The target is a DUF2384 domain-containing protein from Spirosomataceae.

Target sequence: MTTQIIDVLGGQKAFKQPVDSFLSFIEITEKGFPIAVAQRVQKQLELSNKLFSQIMNLSESTFQRRIKNQSTLSAGESEKVVDLSRIIAKGLDVFENESDFRTWLNSPVLALGNKKPIDLLSYSIGREEIMNVLFRIEHGIFS

Starting nanobody, numbered sequentially along the chain: QVQLQESGGGLVQPGGSLRLSCAASGTISRIFIMGWYRQAPGKERELVASIKRSGKAKYAESVEGRFTISRDNVKNTLYLQMNSLKPEDTAMYYCRDIATQSWGQGTQVTVSS

Backbone model:
């Protein structure tokens, strides 16, 4: 899981220090990720600036300013990026390809109250429930 | 949004065959992963077979070699061809859209002499 999360975030080259253990990953998360890491996750999920800013709990103008200044994310913002990268990693495991996973993110899911997963990403409990659904899908395929 | 309707169940003698169908309707853009489940009286619902959009399928050990899952992505229809039926295959059979966690209403299969 940690290796898959790091790959989603851009691999080792996305970080200025080695990330080769869960402790080094926690350390980098506490220091804050570079904004480029967040932008990579945003692009992989094909999220608008508006929706990604909402997930990060930022105004759209604040998000754009962080990009311009190449700011480092807060620890809390970095943890949200980790949550998104976990969802991507599991989604790529469960679905045949990235296109199918992204289409699923934009499709109503009965287990999520007929909401689209993409519309639940702004909420901590929503991200948790998306992961639970992905695990249930995985179980239904492999059990 | 997605509505699933099974058909093709019935009474059949041991060694016989049945073909189940599951029609998907409602607002559908893509159906990613589908499966057939079954529930015998007094037992928990169990996976029989699953199939991905590509056609890649997996089967429960108890039915492998006898059952074939397939899908028509144009018609959004899932099939289960059941051959060499045994009394222990008697169950209510349910279609499921696994990616959305949606269930059909079920169709009864009874294998009895």
């Amino acid at each position: 899981m940690t290796t898959q999360i790091i790959d989603v975030l851009g691999g080792q080259k996305a970080f200025k220090q080695p990330v080769d253990s869960f402790l080094s990953f926690i350390e980098i998360t506490e220091k804050g990720f570079p904004i480029a890491v967040a932008q990579r996750v945003q692009k992989q999920l094909e999220l608008s600036n508006k929706l990604f800013s909402q997930i990060m709990n930022l105004s759209e103008s604040t998000f754009q300013r962080r990009i311009k200044n190449q700011s480092t994310l807060s620890a809390g913002e970095s943890e949200k990026v980790v949550d998104l990268s976990r969802i991507i990693a599991k989604g790529l495991d469960v679905f045949e390809n990235e296109s199918d996973f992204r289409t699923w993110l934009n499709s109503p899911v009965l287990a999520l109250g007929n909401k689209k997963p993409i519309d639940l990403l702004s909420y901590s409990i929503g991200r948790e429930e998306i992961m639970n659904v992905l695990f249930r899908i995985e179980h239904g395929i492999f059990s | 949004q997605v509505q699933l309707q099974e058909s093709g169940g019935g009474l059949v003698q041991p060694g016989g065959s049945l073909r189940l169908s599951c029609a998907a309707s409602g607002t559908i853009s893509r159906i990613f992963i589908m499966g057939w489940y079954r529930q015998a009286p007094g037992k928990e619902r169990e996976l029989v077979a699953s199939i991905k959009r590509s056609g890649k399928a997996k089967y429960a050990e108890s039915v492998e070699g006898r059952f074939t899952i397939s899908r028509d992505n144009v018609k959004n229809t899932l099939y289960l061809q059941m051959n060499s039926l045994k009394p222990e295959d008697t169950a209510m059979y349910y279609c499921r859209d696994i990616a959305t966690q949606s269930w059909g209403q079920g169709t009864q299969v009874t294998v009895s002499s």

Every structure and outcome here is a computed prediction, not a laboratory measurement.

Trial 1 makes S29F and F32L in the binder's CDR1. Ser29 grazes target Thr103 and Ser107, while Phe32 rests against target Phe95, Asp100, Thr103 and Trp104. Our model suggests that the pair enhances recognition, so this design becomes the baseline. Leu32 keeps the same partners, and Phe29 finds no stable one. Leucine may fit this partly aromatic patch better, though neither substitution is tested alone.

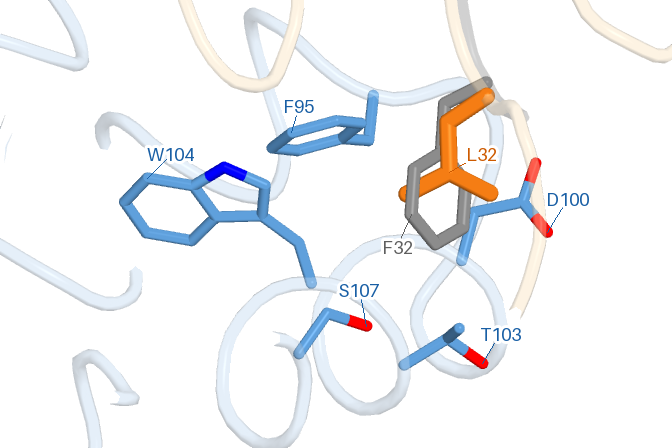
F32L beside target Phe95 and Trp104, with the old side chain gray, the new one orange and target residues blue. In every panel, a dashed line is a polar contact in that particular model; a bond that most other predictions lack is treated as absent in the text.

Trial 2 combines S50T in CDR2 with A99T and S102R in CDR3. Ser50 touches target Ile141, and Ser102 brushes target Leu110. Ala99 meets target Phe95 and makes a backbone hydrogen bond to target Trp104. Predicted binding declines sharply, and the baseline stands. Thr50 adds target Phe142 and Arg102 bonds to target Asn114, but binder residues 100 and 101 lose target Ala111. Branched Thr99 keeps alanine's contacts yet may distort the loop.

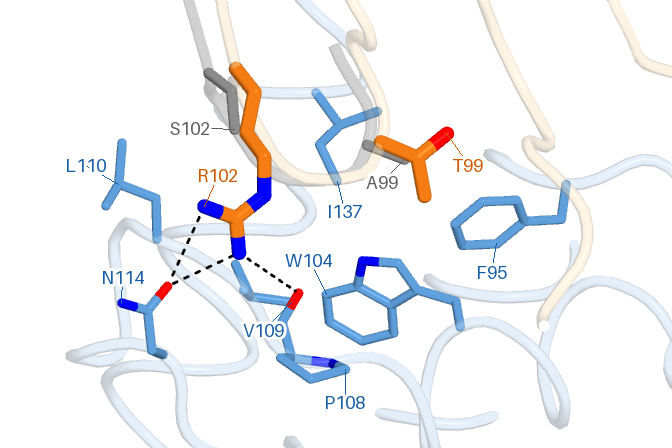
A99T and S102R with target Phe95, Trp104, Leu110 and Asn114.

Trial 3 tests T100R in CDR3. Thr100 lies against target Val109 and pairs its backbone with those of target Leu110 and Ala111. The substitution is expected to tighten binding and is kept. Arg100 retains only the Leu110 bond, but binder Phe29 gains target Asn106 and Ser107, and binder Arg30 bonds to the backbone of target Ser99. The benefit may therefore be indirect, through better seating of CDR1.

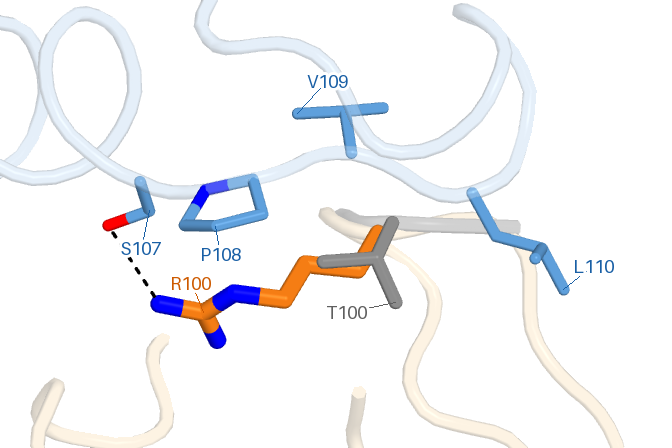
T100R beside target Ser107 through Leu110.

Trial 4 introduces R30L in CDR1 and R53Y and Y59L in CDR2. Both arginines form salt bridges with target Asp100, whereas Tyr59 has no regular partner. Our model suggests that the set hinders recognition, so it is dropped. Leu30 keeps only target Thr103, Tyr53 skims target Glu96, and Leu59 stays unengaged. Losing both positive partners of the aspartate is the likely cost.

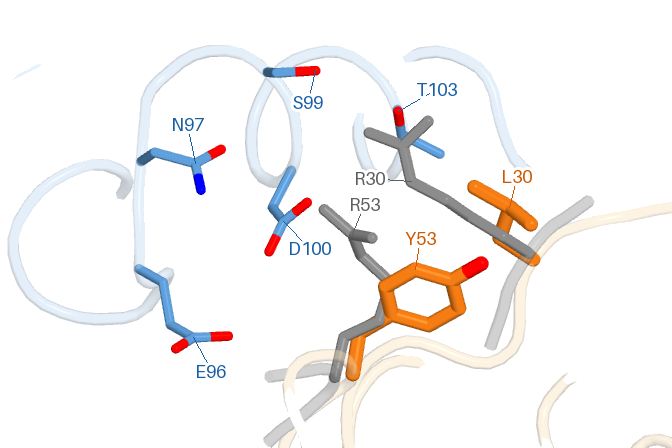
R30L and R53Y with target Glu96, Asp100 and Thr103.

Trial 5 makes S54E, I98E and A99E. Ser54 in CDR2 hydrogen-bonds to target Glu96, while Ile98 and Ala99 in CDR3 contact target Ile137 and Phe95, respectively. With these in the baseline, predicted binding falls steeply, and they are discarded. No reliable complex emerges. Plausibly, one carboxylate repels Glu96 and the others are costly to bury against nonpolar side chains.

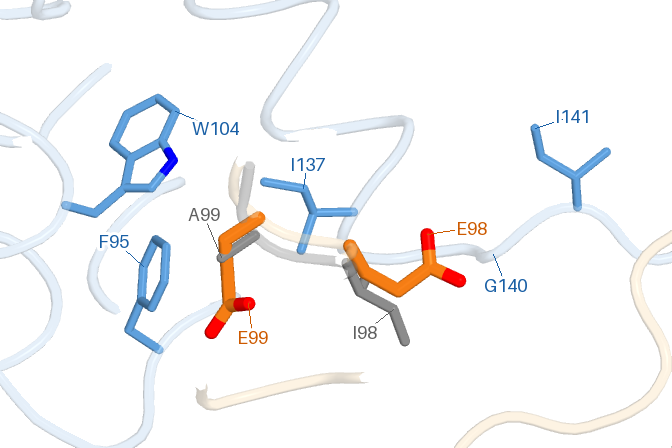
I98E and A99E with target Phe95, Trp104 and Ile137.

Trial 6 combines R53K, A99I and R100N. Arg53 pairs with target Asp100, Ala99 adjoins target Phe95, and Arg100 shares a backbone bond with target Leu110. Binding is expected to be much weaker, so the baseline stays. The binder cannot be placed with confidence, leaving no contacts to interpret, although crowding at position 99 would agree with trial 2.

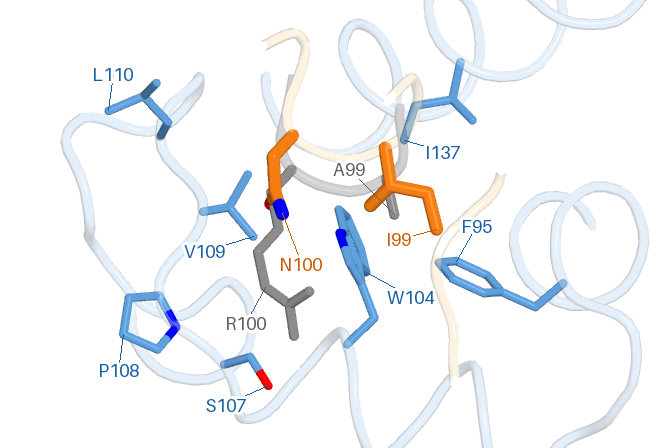
A99I and R100N with target Phe95, Trp104 and Leu110.

Trial 7 applies R53N and A99W to the same salt-bridging arginine and the alanine beside target Phe95. Our model suggests that they greatly hinder recognition, and neither is kept. Asn53 scarcely reaches target Asp100. Trp99 lies against target Trp104, Ser107 and Ile137, and the binder shifts, detaching its Phe29. The indole probably needs more room than the site offers.

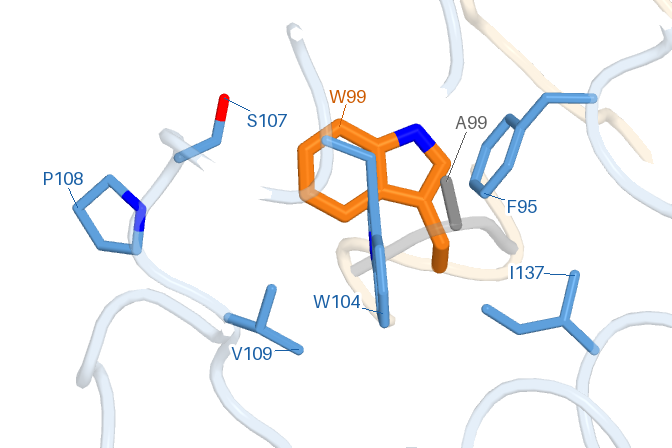
A99W among target Phe95, Trp104, Ser107 and Ile137.

Trial 8 tests K56T in CDR2, where Lys56 has no persistent target contact. Predicted binding holds about steady, and the baseline keeps lysine. Thr56 also lacks a partner, which probably explains the indifference.

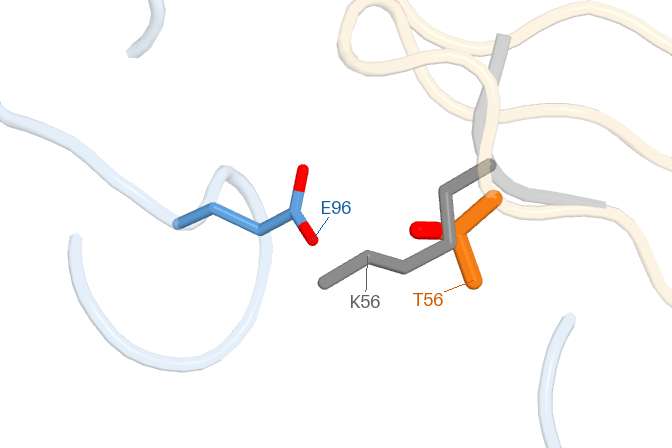
K56T near target Glu96.

Trial 9 pairs S50A with I98L. Ser50 now only grazes target Ile141, and Ile98 rests on target Ile137. The pair is expected to weaken binding and is set aside. Ala50 behaves much like serine, but Leu98 trades Ile137 for target Gly140. Moving the side chain's branch point may spoil a close hydrophobic fit.

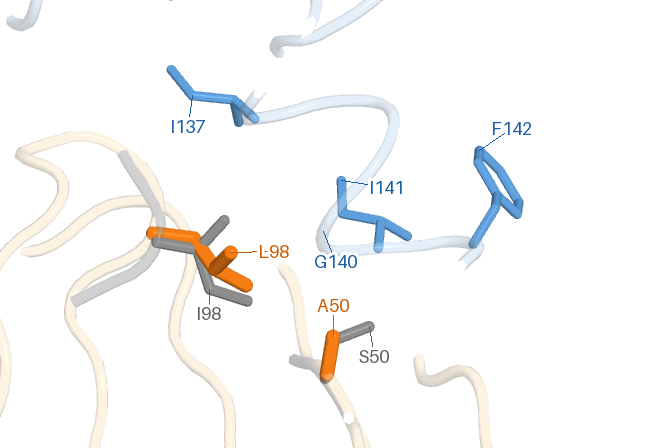
I98L and S50A with target Ile137, Gly140 and Ile141.

Trial 10 makes L32W and R53Q. Leu32 occupies the patch around target Phe95 and Trp104, and Arg53 pairs with target Asp100. Our model suggests poorer recognition, so the baseline stands. Trp32 keeps leucine's partners, but neutral Gln53 loses the salt bridge, and binder Phe29 and Arg30 shed contacts. Lost charge, added bulk or both could be responsible.

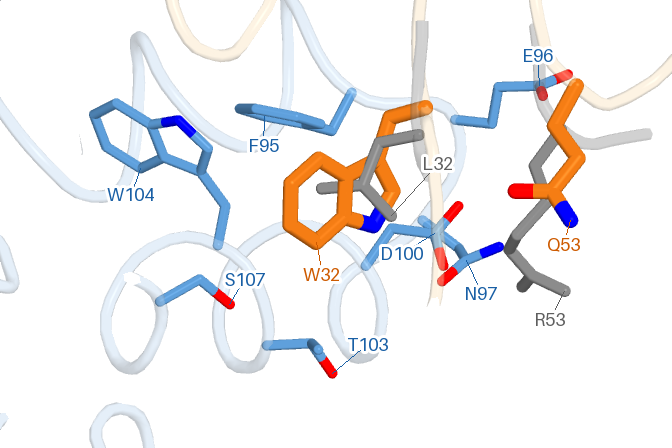
L32W and R53Q with target Phe95, Glu96, Asp100 and Trp104.

Trial 11 tests Q101G in CDR3, where Gln101 leans on target Ala111. When it enters the baseline, predicted binding improves, and it is retained. Gly101 merely brushes target Leu110. Binder Ile33 gains target Val94 and binder Arg100 gains target Ser107, although binder Phe29 loses contacts. Glycine's small size and flexibility may let neighbouring residues settle.

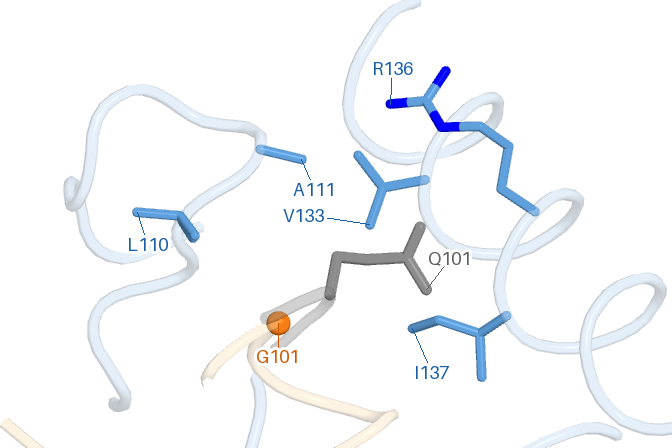
Q101G near target Leu110 and Ala111.

Trial 12 combines I28T and I31L in CDR1 with K56T. Ile28 skims target Ser107, Ile31 has no stable partner, and Lys56 now grazes target Glu96. Binding is expected to tighten, and all three carry forward. Thr56 hydrogen-bonds to Glu96, while Thr28 and Leu31 make no lasting contact. Binder Gln1 gains target Pro108 and Leu110, as some packing on target Ile141 and Phe142 disappears. The new bond may help, but K56T alone was neutral earlier, so the credit is uncertain.

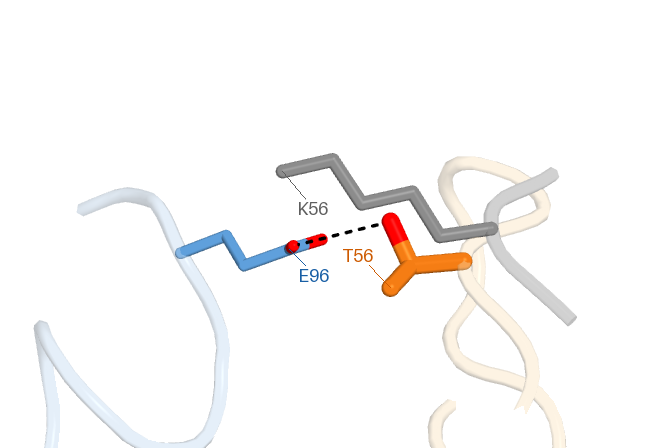
K56T beside target Glu96.

Trial 13 introduces I33E, S54P and S102L. Ile33 in CDR1 covers target Val94 and Phe95, Ser54 bonds to target Glu96, and Ser102 lightly touches target Leu110. Our model suggests that recognition suffers severely, and the set is rejected. No dependable arrangement is found. Burying a charge and removing serine's hydroxyl are both plausible causes.

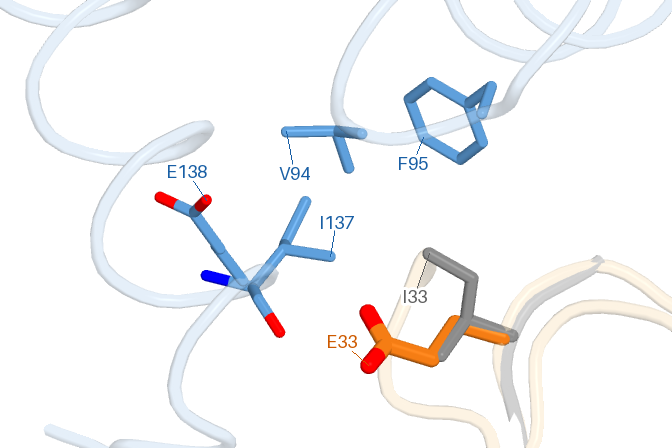
I33E, laid onto the earlier design's pose, near target Val94 and Phe95.

Trial 14 makes K52H and R100S. Lys52 in CDR2 hydrogen-bonds to the backbone of target Asp93 and Val94, and Arg100 now bonds to target Ser107 as well as Leu110. Predicted binding declines greatly, leaving the baseline unchanged. His52 adds packing on target Phe95 but loses Asp93, Ser100 loses Ser107, and binder Gln1 sheds contacts. Both shorter side chains probably lack the necessary reach.

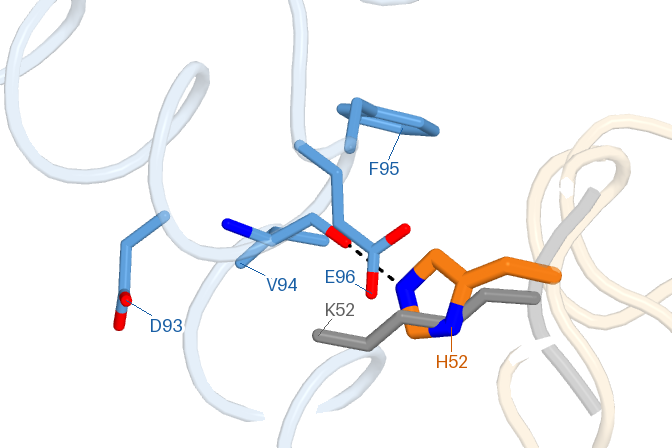
K52H beside target Asp93 through Glu96.

Trial 15 combines L32I, S54A and G101F. Leu32 sits by target Phe95 and Trp104, Ser54 bonds to target Glu96, and Gly101 brushes target Leu110. Binding is expected to be far weaker, and none is kept. Ile32 retains leucine's partners, and Ala54 holds Glu96 only by a backbone bond. Phe101 reaches target Val109, Ala111, Val133, Arg136 and Ile137, while binder Gln1 and Ile33 lose contacts. The ring may gain its packing by unseating the binder elsewhere.

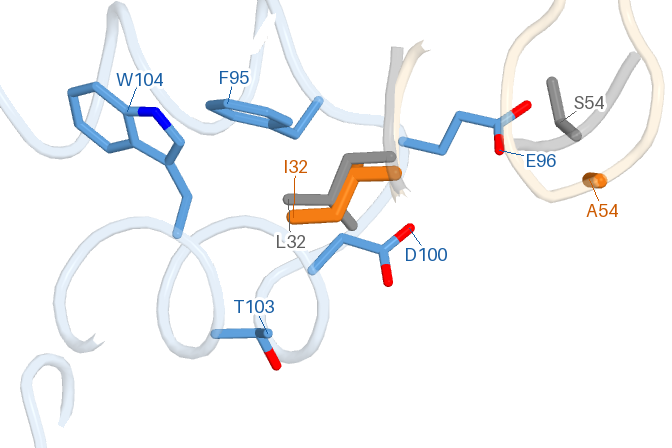
L32I and S54A with target Phe95, Glu96 and Trp104.

Trial 16 tests R96L in CDR3, where the binder's Arg96 lies against target Phe142. Our model suggests that this hinders recognition, so arginine stays. Leu96 still touches the ring and binder Ile98 joins it, but binder Arg45 leaves it and binder Gln1 loses contacts. A lost cation–π interaction is possible, though the contacts do not establish one.

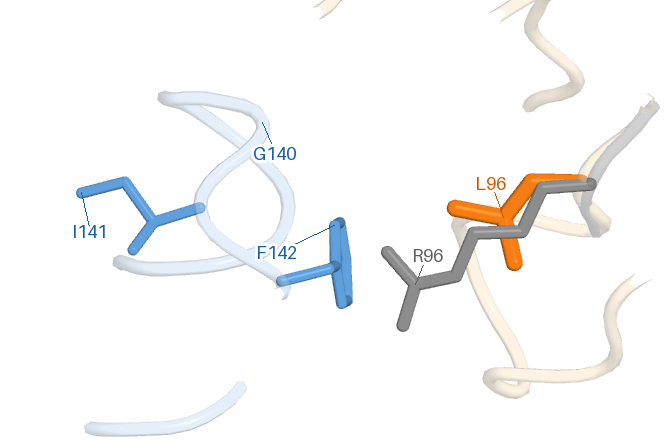
R96L beside target Gly140, Ile141 and Phe142.

Trial 17 makes T56K and R100T. Thr56 hydrogen-bonds to target Glu96, and Arg100 to target Ser107 and Leu110. With both in the baseline, predicted binding declines, so they are dropped. Lys56 has no stable partner, Thr100 keeps only the Leu110 backbone bond, and binder Gln1 loses contacts. New packing near target Ile141 apparently fails to compensate, consistent with arginine's advantage in trial 3.

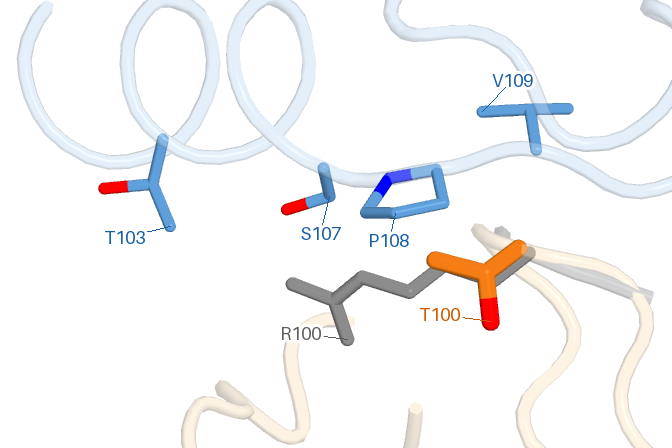
R100T near target Ser107, Pro108 and Val109.

The best design comes from trial 12 and carries I28T, S29F, I31L, F32L, K56T, T100R and Q101G. Its interface is modelled with confidence, and it is predicted to bind far better than the starting nanobody.

Final sequence: QVQLQESGGGLVQPGGSLRLSCAASGTTFRLLIMGWYRQAPGKERELVASIKRSGTAKYAESVEGRFTISRDNVKNTLYLQMNSLKPEDTAMYYCRDIARGSWGQGTQVTVSS

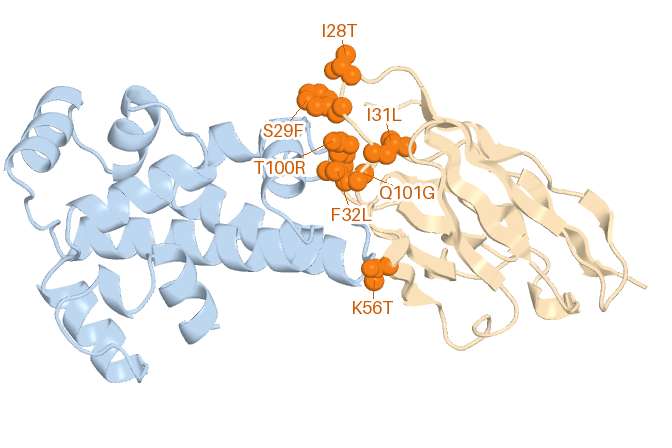
The final complex, with the target pale blue, the binder pale orange and side chains that differ from the start as orange spheres.

For this target, the predictions favor positive charges and hydrogen-bond donors facing its acidic stretch: binder Arg30 and Arg53 for target Asp100, Lys52 for the backbone of target Asp93 and Val94, and hydroxyls at binder positions 54 and 56 for target Glu96. They favor moderate aliphatic side chains, binder Leu32, Ile33 and Ile98, against target Val94, Phe95, Trp104 and Ile137. In CDR3, they favor arginine at 96 against target Phe142, arginine at 100 beside target Ser107, and small residues at 99 and 101.

They disfavor acidic residues against the hydrophobic patch, loss of the salt bridges, and added bulk at binder positions 99 and 101, even when it adds contacts. The preferences at 96, 100 and 101 rest on single substitutions, while the others are inferred from combinations and are less certain.